Researcher: The starting design is a nanobody against an ASCH domain-containing protein from Enterobacterales.

Target: MQQLTLVPRLMPAVRSGEKTSTIRWQEGDITMGPLRLVNQHDETDAVIVWVTQVDTLRLSEVAATLGKQEEWPDEVLLEGMREHYPEIRLSSEVQLITHLTPAETLQKLTKQ

Starting binder: EVQLVESGGGLVQAGGSLRLSCVASGITHGLLFMAWYRQPPGNERDWVATILDENTKYADSVKGRFTVSRDNAKNTLYLQMNSLEPEDTATYYCWDFESEIWGQGTLVTVSS

Predicted starting complex, target first:
């Protein structure tokens, strides 16, 4: 199963379904289907979500794509991304990975 | 080498209760995404319940009577079965979605 690490402070938002996307830079290909999101400091702390869409776009375009222009002005987005990617720029091409909530993922994988 | 071992099956009268256990070994990803299935004598294996992190889903035939739970400290998945009916007679299996491994099964017989 494909996996990505996640900062510990974001694990609760993914579990609750508040967070349904992640932005990655230079981390290899993620495909539609199941994805394991793993706490970067605790590999036993993880959640499985279903990836529904993967977009390649400039970091500067992500907030508008998600309808979060008021929440994520450029400086806030850039500062957040530089926590993991010190050299990232607003012009950097990123993958925007959209996924179901854990509850929705359970429903999708138990449809039969 | 992932291994799942079910236990707790046996003979019980209708209306009774049983608690099944599934002890996992060799699993490094935890018991994040697990299921219970059952195979009635001479029939196909049927889905019973699934747990994904903190989310659960049940087959309609067991909803309200069966509860799936997990104890990560003991590496054990549980199925609490209440108000048992003769139609619940089956071999019960646990399944791990990430490793795609089945347990060997435990027999539950519900007598009228």
């Amino acid at each position: 199963m494909q996996q990505l690490t996640l900062v510990p402070r974001l694990m609760p938002a993914v579990r609750s379904g508040e967070k349904t996307s992640t932005i990655r830079w230079q981390e290899g290909d993620i495909t539609m289907g199941p994805l394991r999101l793993v706490n970067q400091h605790d590999e036993t702390d993880a959640v499985i979500v279903w990836v529904t869409q993967v977009d390649t776009l400039r970091l500067s375009e992500v907030a508008a794509t998600l309808g979060k222009q008021e929440e994520w002005p450029d400086e806030v987005l850039l500062e957040g991304m530089r926590e993991h990617y010190p050299e990232i720029r607003l012009s950097s091409e990123v993958q925007l990975i959209t996924h179901l909530t854990p509850a929705e993922t359970l429903q999708k994988l138990t449809k039969q | 080498e992932v291994q799942l071992v079910e236990s707790g099956g046996g003979l019980v009268q209708a209306g009774g209760s049983l608690r099944l256990s599934c002890v996992a070994s060799g699993i490094t990803h935890g018991l994040l995404f697990m299921a219970w299935y059952r195979q009635p004598p001479g029939n196909e294996r049927d889905w019973v319940a699934t747990i994904l992190d903190e989310n659960t889903k049940y087959a309609d035939s067991v909803k309200g009577r069966f509860t799936v739970s997990r104890d990560n400290a003991k590496n054990t998945l549980y199925l609490q079965m209440n108000s048992l009916e003769p139609e619940d007679t089956a071999t019960y299996y646990c399944w791990d979605f990430e490793s795609e491994i089945w347990g060997q099964g435990t027999l539950v017989t519900v007598s009228s």

How does it sit?

Modeller: All structures and outcomes here are computed, not measured. Numbering is sequential along each chain, with no antibody scheme.

In CDR1, His29 makes a backbone hydrogen bond to target Arg36, while Leu32 and Phe33 meet the strand around target Ile48. CDR2 and framework Trp47 lie along the target helix bearing Leu106 and Thr110, where binder Lys57 hydrogen-bonds to target Gln107 and Thr110. Binder Asp53 and Glu98 form salt bridges with target Arg15 and Arg36, respectively.

Researcher: Each round modifies the best design so far, the parent sequence. Binder Thr50 rests on target Leu106 and Thr110, and Glu54 grazes target Arg15. With T50H+E54F, does the predicted hold change?

Modeller: Yes, it drops sharply, and no reliable pose emerges. Either larger side chain could be responsible.

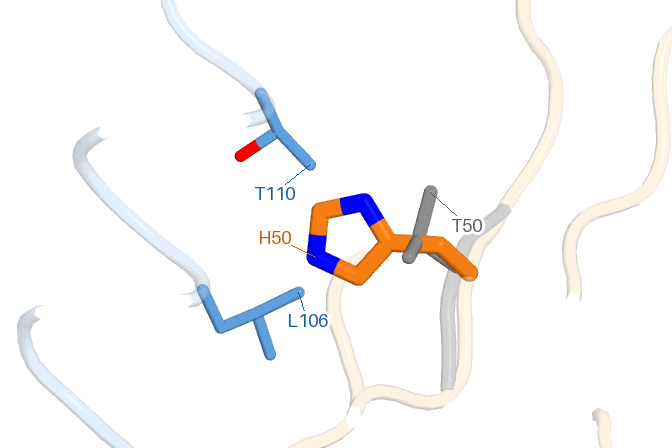
T50H overlaid on the earlier pose, with the old side chain gray, the new one orange, and target Leu106 and Thr110 blue. Only one of the repeated predictions is pictured each time, with dashes for its possible hydrogen bonds; the text goes by what most predictions agree on, which may be fewer bonds.

Researcher: Binder Leu52 nestles against target Ile48, Thr105 and Leu106. What does L52I do to the modelled complex?

Modeller: It weakens it greatly, leaving the placement uncertain. Isoleucine is the same size but branches nearer the backbone, so shape probably matters here.

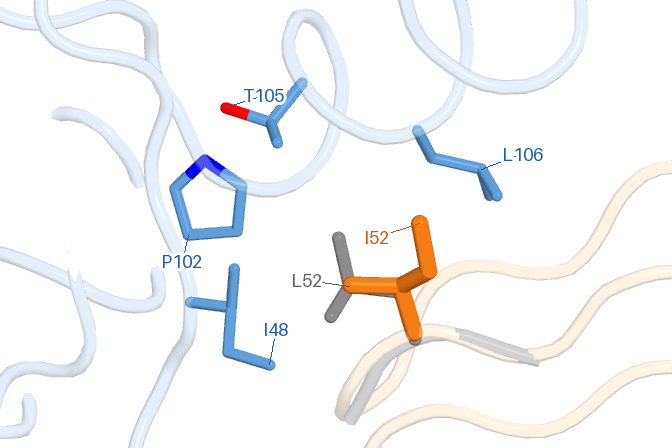
L52I overlaid on the earlier pose, beside target Ile48, Thr105 and Leu106.

Researcher: Were the binder to carry T50Y, replacing the threonine against target Leu106 and Thr110, how would it fare?

Modeller: Likely far worse than the parent sequence, with no dependable pose. A tyrosine ring may not fit against the helix.

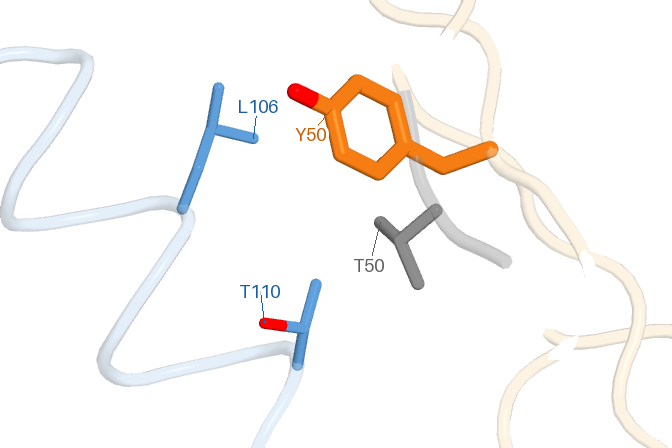
T50Y with target Leu106 and Thr110.

Researcher: Binder His29 has that backbone bond to target Arg36. Does H29Q weaken or strengthen the grip?

Modeller: Neither, the predicted grip is essentially unchanged, so the parent sequence stays. Gln29 keeps the bond, plausibly because it needs no particular side chain, and leans on Arg36. Binder Phe97 also reaches target Met1, without evident benefit.

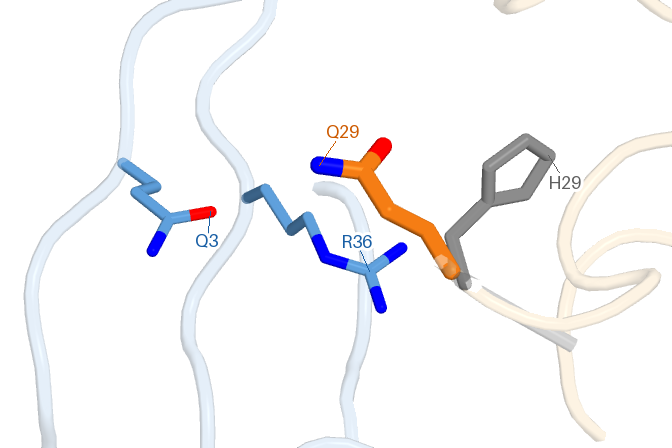
H29Q with target Gln3 and Arg36.

Researcher: Binder Leu32 covers target Ala46, Val47 and Ile48, and Asn55 touches target Ala103. Does L32W+N55W hold on any differently?

Modeller: Yes, it is predicted to hold far less well, and finds no clear position. Either bulky tryptophan might crowd the interface.

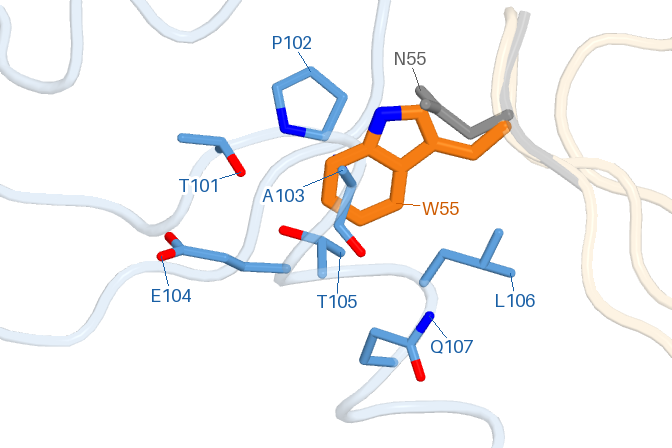
N55W overlaid on the earlier pose, near target Pro102, Ala103 and Leu106.

Researcher: What does N55S alone, at that contact with target Ala103, do to the complex?

Modeller: It weakens it severely in the prediction. No trustworthy pose remains, but serine may be too short to preserve the contact.

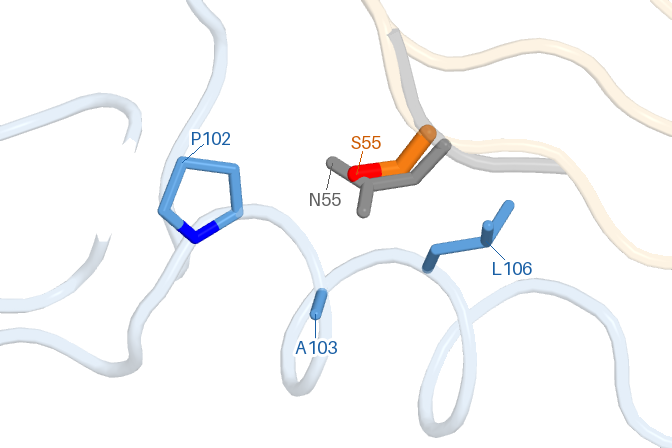
N55S with target Pro102, Ala103 and Leu106.

Researcher: Binder Thr56 only brushes target Leu106. How would T56F fare?

Modeller: Likely much worse, with its placement unresolved. So slight an original contact doesn't explain the loss.

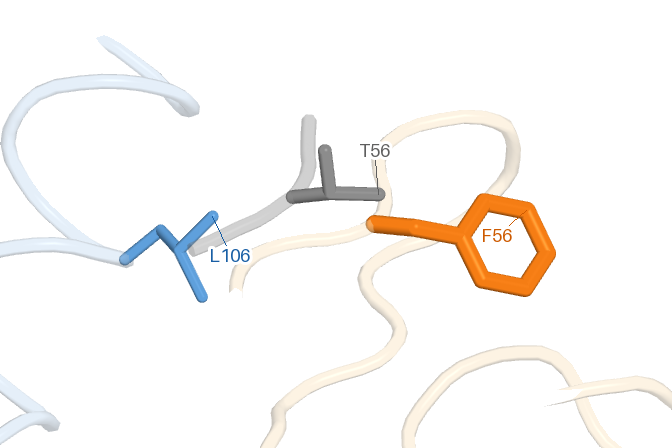
T56F with target Leu106.

Researcher: Does L52R, replacing the leucine against target Ile48, Thr105 and Leu106, loosen or tighten the grip?

Modeller: It loosens the predicted grip greatly, with no settled pose. Burying a long, charged side chain in this largely nonpolar spot is probably costly.

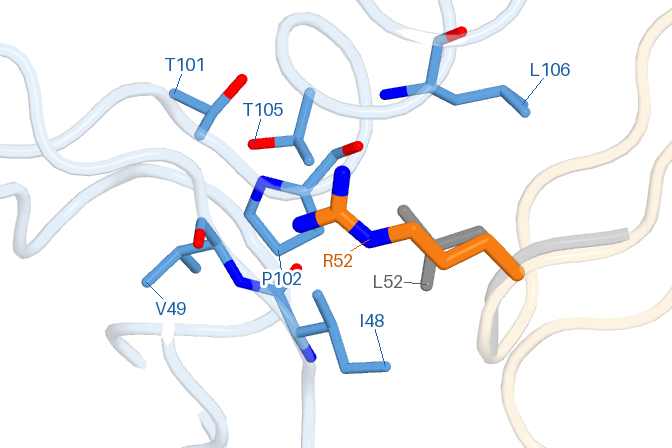
L52R overlaid on the earlier pose, among target Ile48, Pro102, Thr105 and Leu106.

Researcher: Binder His29 and Glu98 both engage target Arg36, and Glu98 also touches target Ile48. Does H29T+E98W change the hold?

Modeller: Yes, the computed hold falls steeply, and the pose is uncertain. Tryptophan cannot keep the salt bridge, a plausible cause, though neither substitution is isolated.

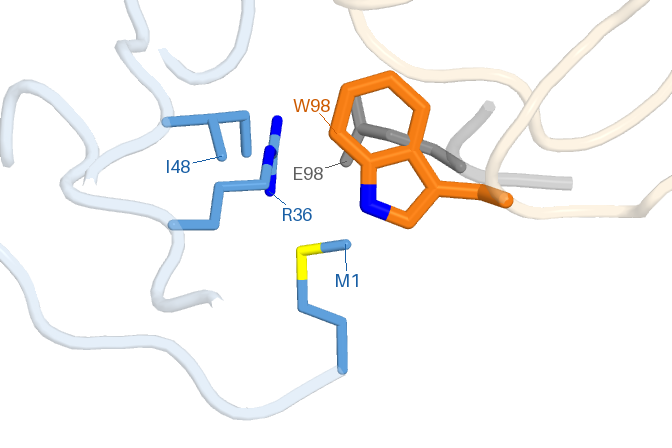
E98W with target Met1, Arg36 and Ile48.

Researcher: What does T50H do by itself, where threonine meets target Leu106 and Thr110?

Modeller: It greatly weakens the modelled complex, leaving no reliable placement. Histidine is thus damaging even without E54F and, like tyrosine, may be too large.

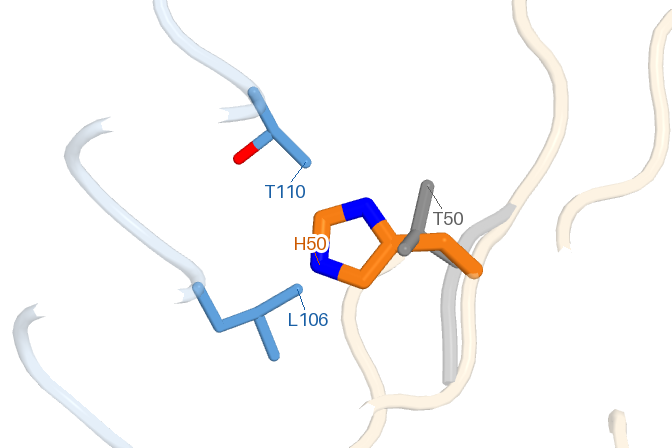
T50H overlaid on the earlier pose, beside target Leu106 and Thr110.

Researcher: How would L52F fare, putting a ring where leucine meets target Ile48, Thr105 and Leu106?

Modeller: Likely far worse, again without a convincing pose. Together with isoleucine and arginine, this suggests a site fitted to leucine's shape, where being hydrophobic isn't enough.

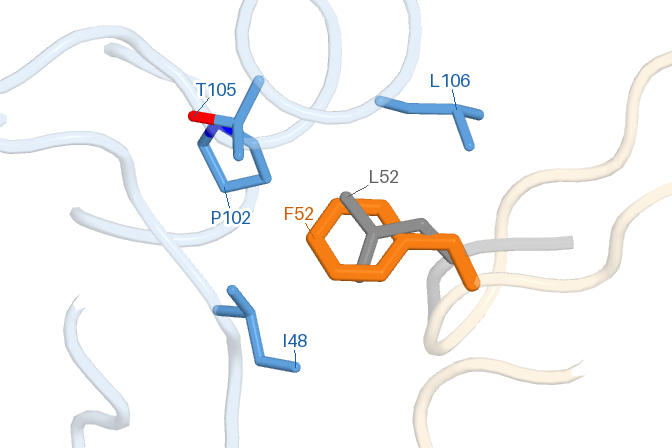
L52F with target Ile48, Pro102, Thr105 and Leu106.

Researcher: Binder Asp53 pairs with target Arg15. Does D53F weaken or strengthen the grip?

Modeller: It weakens the predicted grip drastically, and no clear pose survives. A large nonpolar ring may be a poor replacement for a small polar group here.

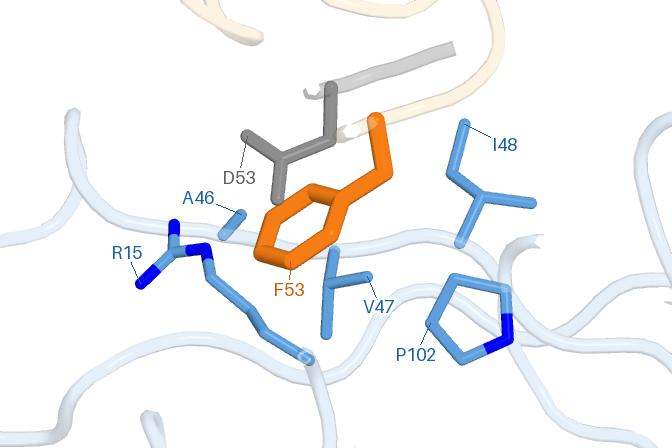
D53F overlaid on the earlier pose, near target Arg15, Val47 and Ile48.

Researcher: If L32F replaces the leucine over target Ala46, Val47 and Ile48, does the hold differ?

Modeller: Yes, the expected hold is far poorer, with the placement in doubt. The strand may leave too little room for an aromatic ring, which would also fit the round containing L32W.

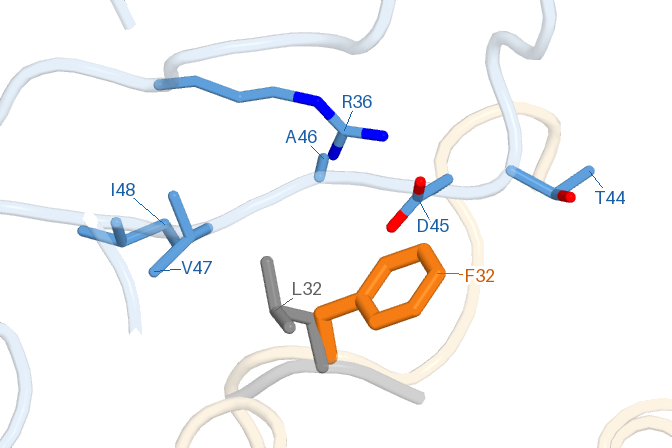
L32F with target Ala46, Val47 and Ile48.

Researcher: Binder His29 bonds to target Arg36, and Phe33 sits against target Ile48 and Leu109. What does H29D+F33Y do to the complex?

Modeller: It is predicted to weaken it greatly, with no dependable pose. Tyrosine's hydroxyl might be unwelcome among nonpolar neighbours, but the aspartate could equally be responsible.

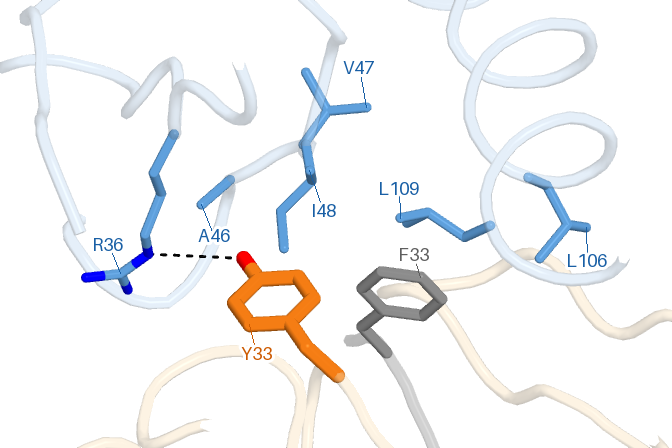
F33Y with target Ile48, Leu106 and Leu109.

Researcher: How would H29Y+N55L fare, changing the residues that meet target Arg36 and Ala103?

Modeller: Likely better, and it becomes the parent sequence. Binder Tyr29 lies against target Arg36 without the backbone bond, and Leu55 spans target Pro102 and Ala103. Binder Phe97 gains target Met1, Pro34 and Leu109, while Lys57 loses its packing against target Gln107 and Thr110. Broader nonpolar contact may explain the gain, but neither substitution can take the credit alone.

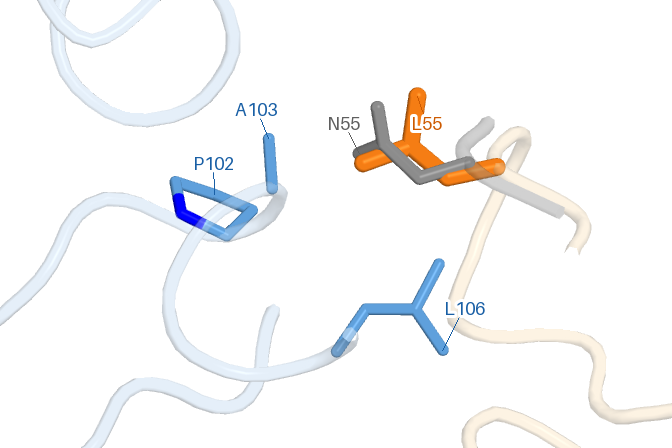
N55L with target Pro102, Ala103 and Leu106.

Researcher: In this parent sequence, Thr50 still touches target Leu106 and Thr110. Does T50H now loosen or tighten the grip?

Modeller: It again loosens the modelled grip sharply, with no credible pose. The apparent shortage of room seems to persist.

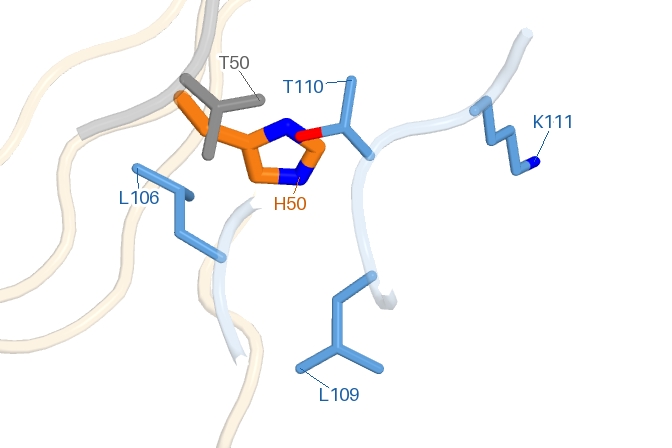
T50H with target Leu106, Leu109 and Thr110.

Researcher: Binder Glu98 touches target Met1 and Ile48 and forms a salt bridge with target Arg36. Does E98R alter the hold?

Modeller: Yes, the predicted hold is much weaker, and the placement unresolved. Reversing the charge probably turns attraction to Arg36 into repulsion.

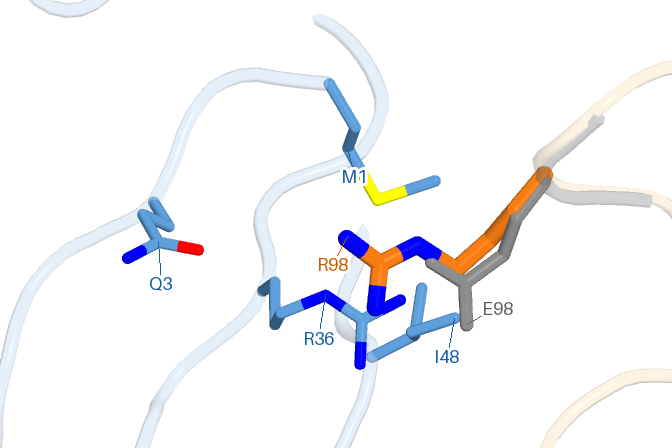
E98R overlaid on the earlier pose, near target Met1, Arg36 and Ile48.

Researcher: What does D53N do to the complex, given the aspartate's salt bridge with target Arg15?

Modeller: It strengthens it in the prediction, and is carried forward. Asn53 gives up the bridge, settles against target Val47 and Ile48, and hydrogen-bonds to the Ile48 backbone. Its amide can donate a hydrogen bond, unlike the aspartate or phenylalanine side chain, which may be the advantage.

Elsewhere, binder Tyr29 gains a backbone bond to target Arg36, and Leu52 trades target Pro102 for Ile48. Binder Phe97 loses target Leu109, and Glu98 loses target Ile48.

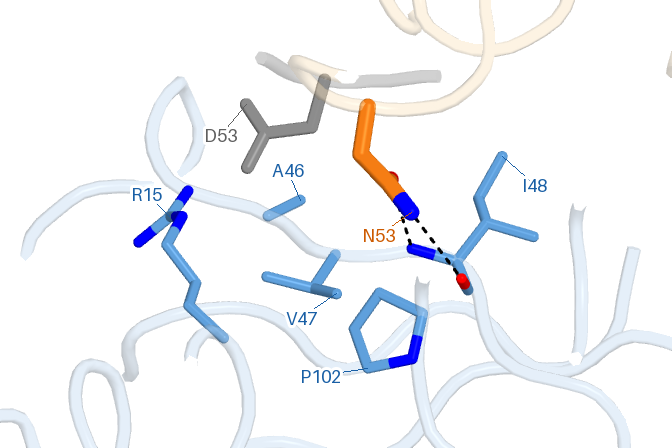
D53N with target Arg15, Val47 and Ile48.

Researcher: Binder Phe33 now rests on just target Leu109. How would F33L fare?

Modeller: Likely better than the parent sequence, so it is kept. Leu33 reaches both target Ile48 and Leu109. Binder Phe97 recovers target Leu109, and Glu98 hydrogen-bonds to the backbone of target Met1. The smaller, still nonpolar side chain may let the surfaces fit more closely.

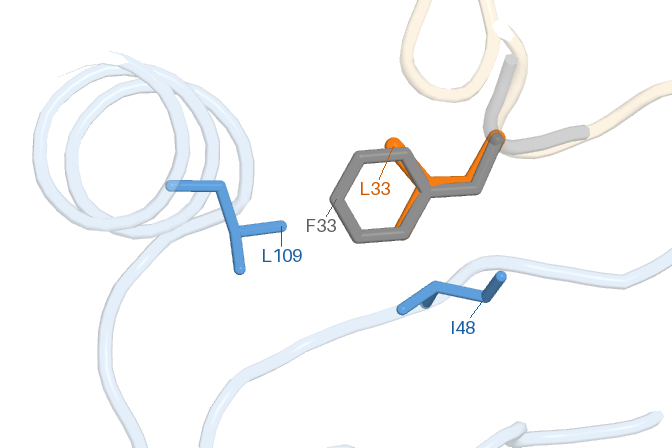
F33L with target Ile48 and Leu109.

Researcher: Which design is best overall?

Modeller: The one carrying H29Y+F33L+D53N+N55L, which is predicted to bind far better than the start and has a confidently modelled interface.

Final binder: EVQLVESGGGLVQAGGSLRLSCVASGITYGLLLMAWYRQPPGNERDWVATILNELTKYADSVKGRFTVSRDNAKNTLYLQMNSLEPEDTATYYCWDFESEIWGQGTLVTVSS

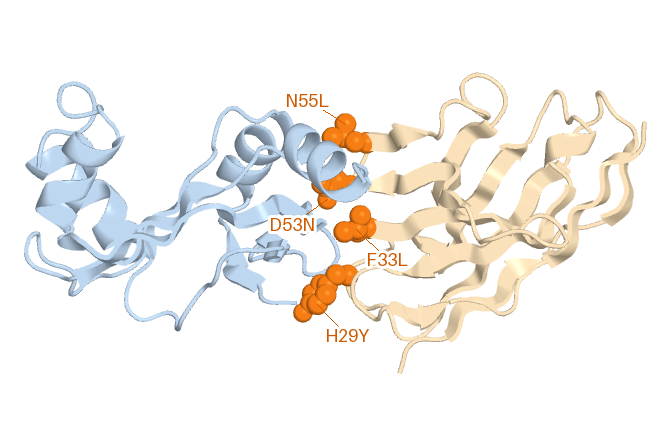
The final complex, with the target pale blue, the binder pale orange, and side chains that differ from the start as orange spheres.

Researcher: What does this target want from a binder?

Modeller: The predictions favor closely fitting aliphatic side chains over the target's Ile48 strand and its helix from Pro102 to Thr110. That means leucine at binder positions 32, 33 and 52, and small Thr50 against the helix. Binder Leu55 and Tyr29 are favored as a pair, while Trp47 and Phe97 add aromatic contacts.

Among polar contacts, they favor binder Asn53 bonding to the target's Ile48 backbone and acidic Glu98 facing target Arg36. In the final model, binder Lys57 bonds to target Gln107 and Thr110, and binder Glu54 supplies the salt bridge to target Arg15.

On the binder, they disfavor aromatic rings at 32, 50, 52, 53 and 56, isoleucine or arginine at 52, serine at 55, and a positive charge at 98.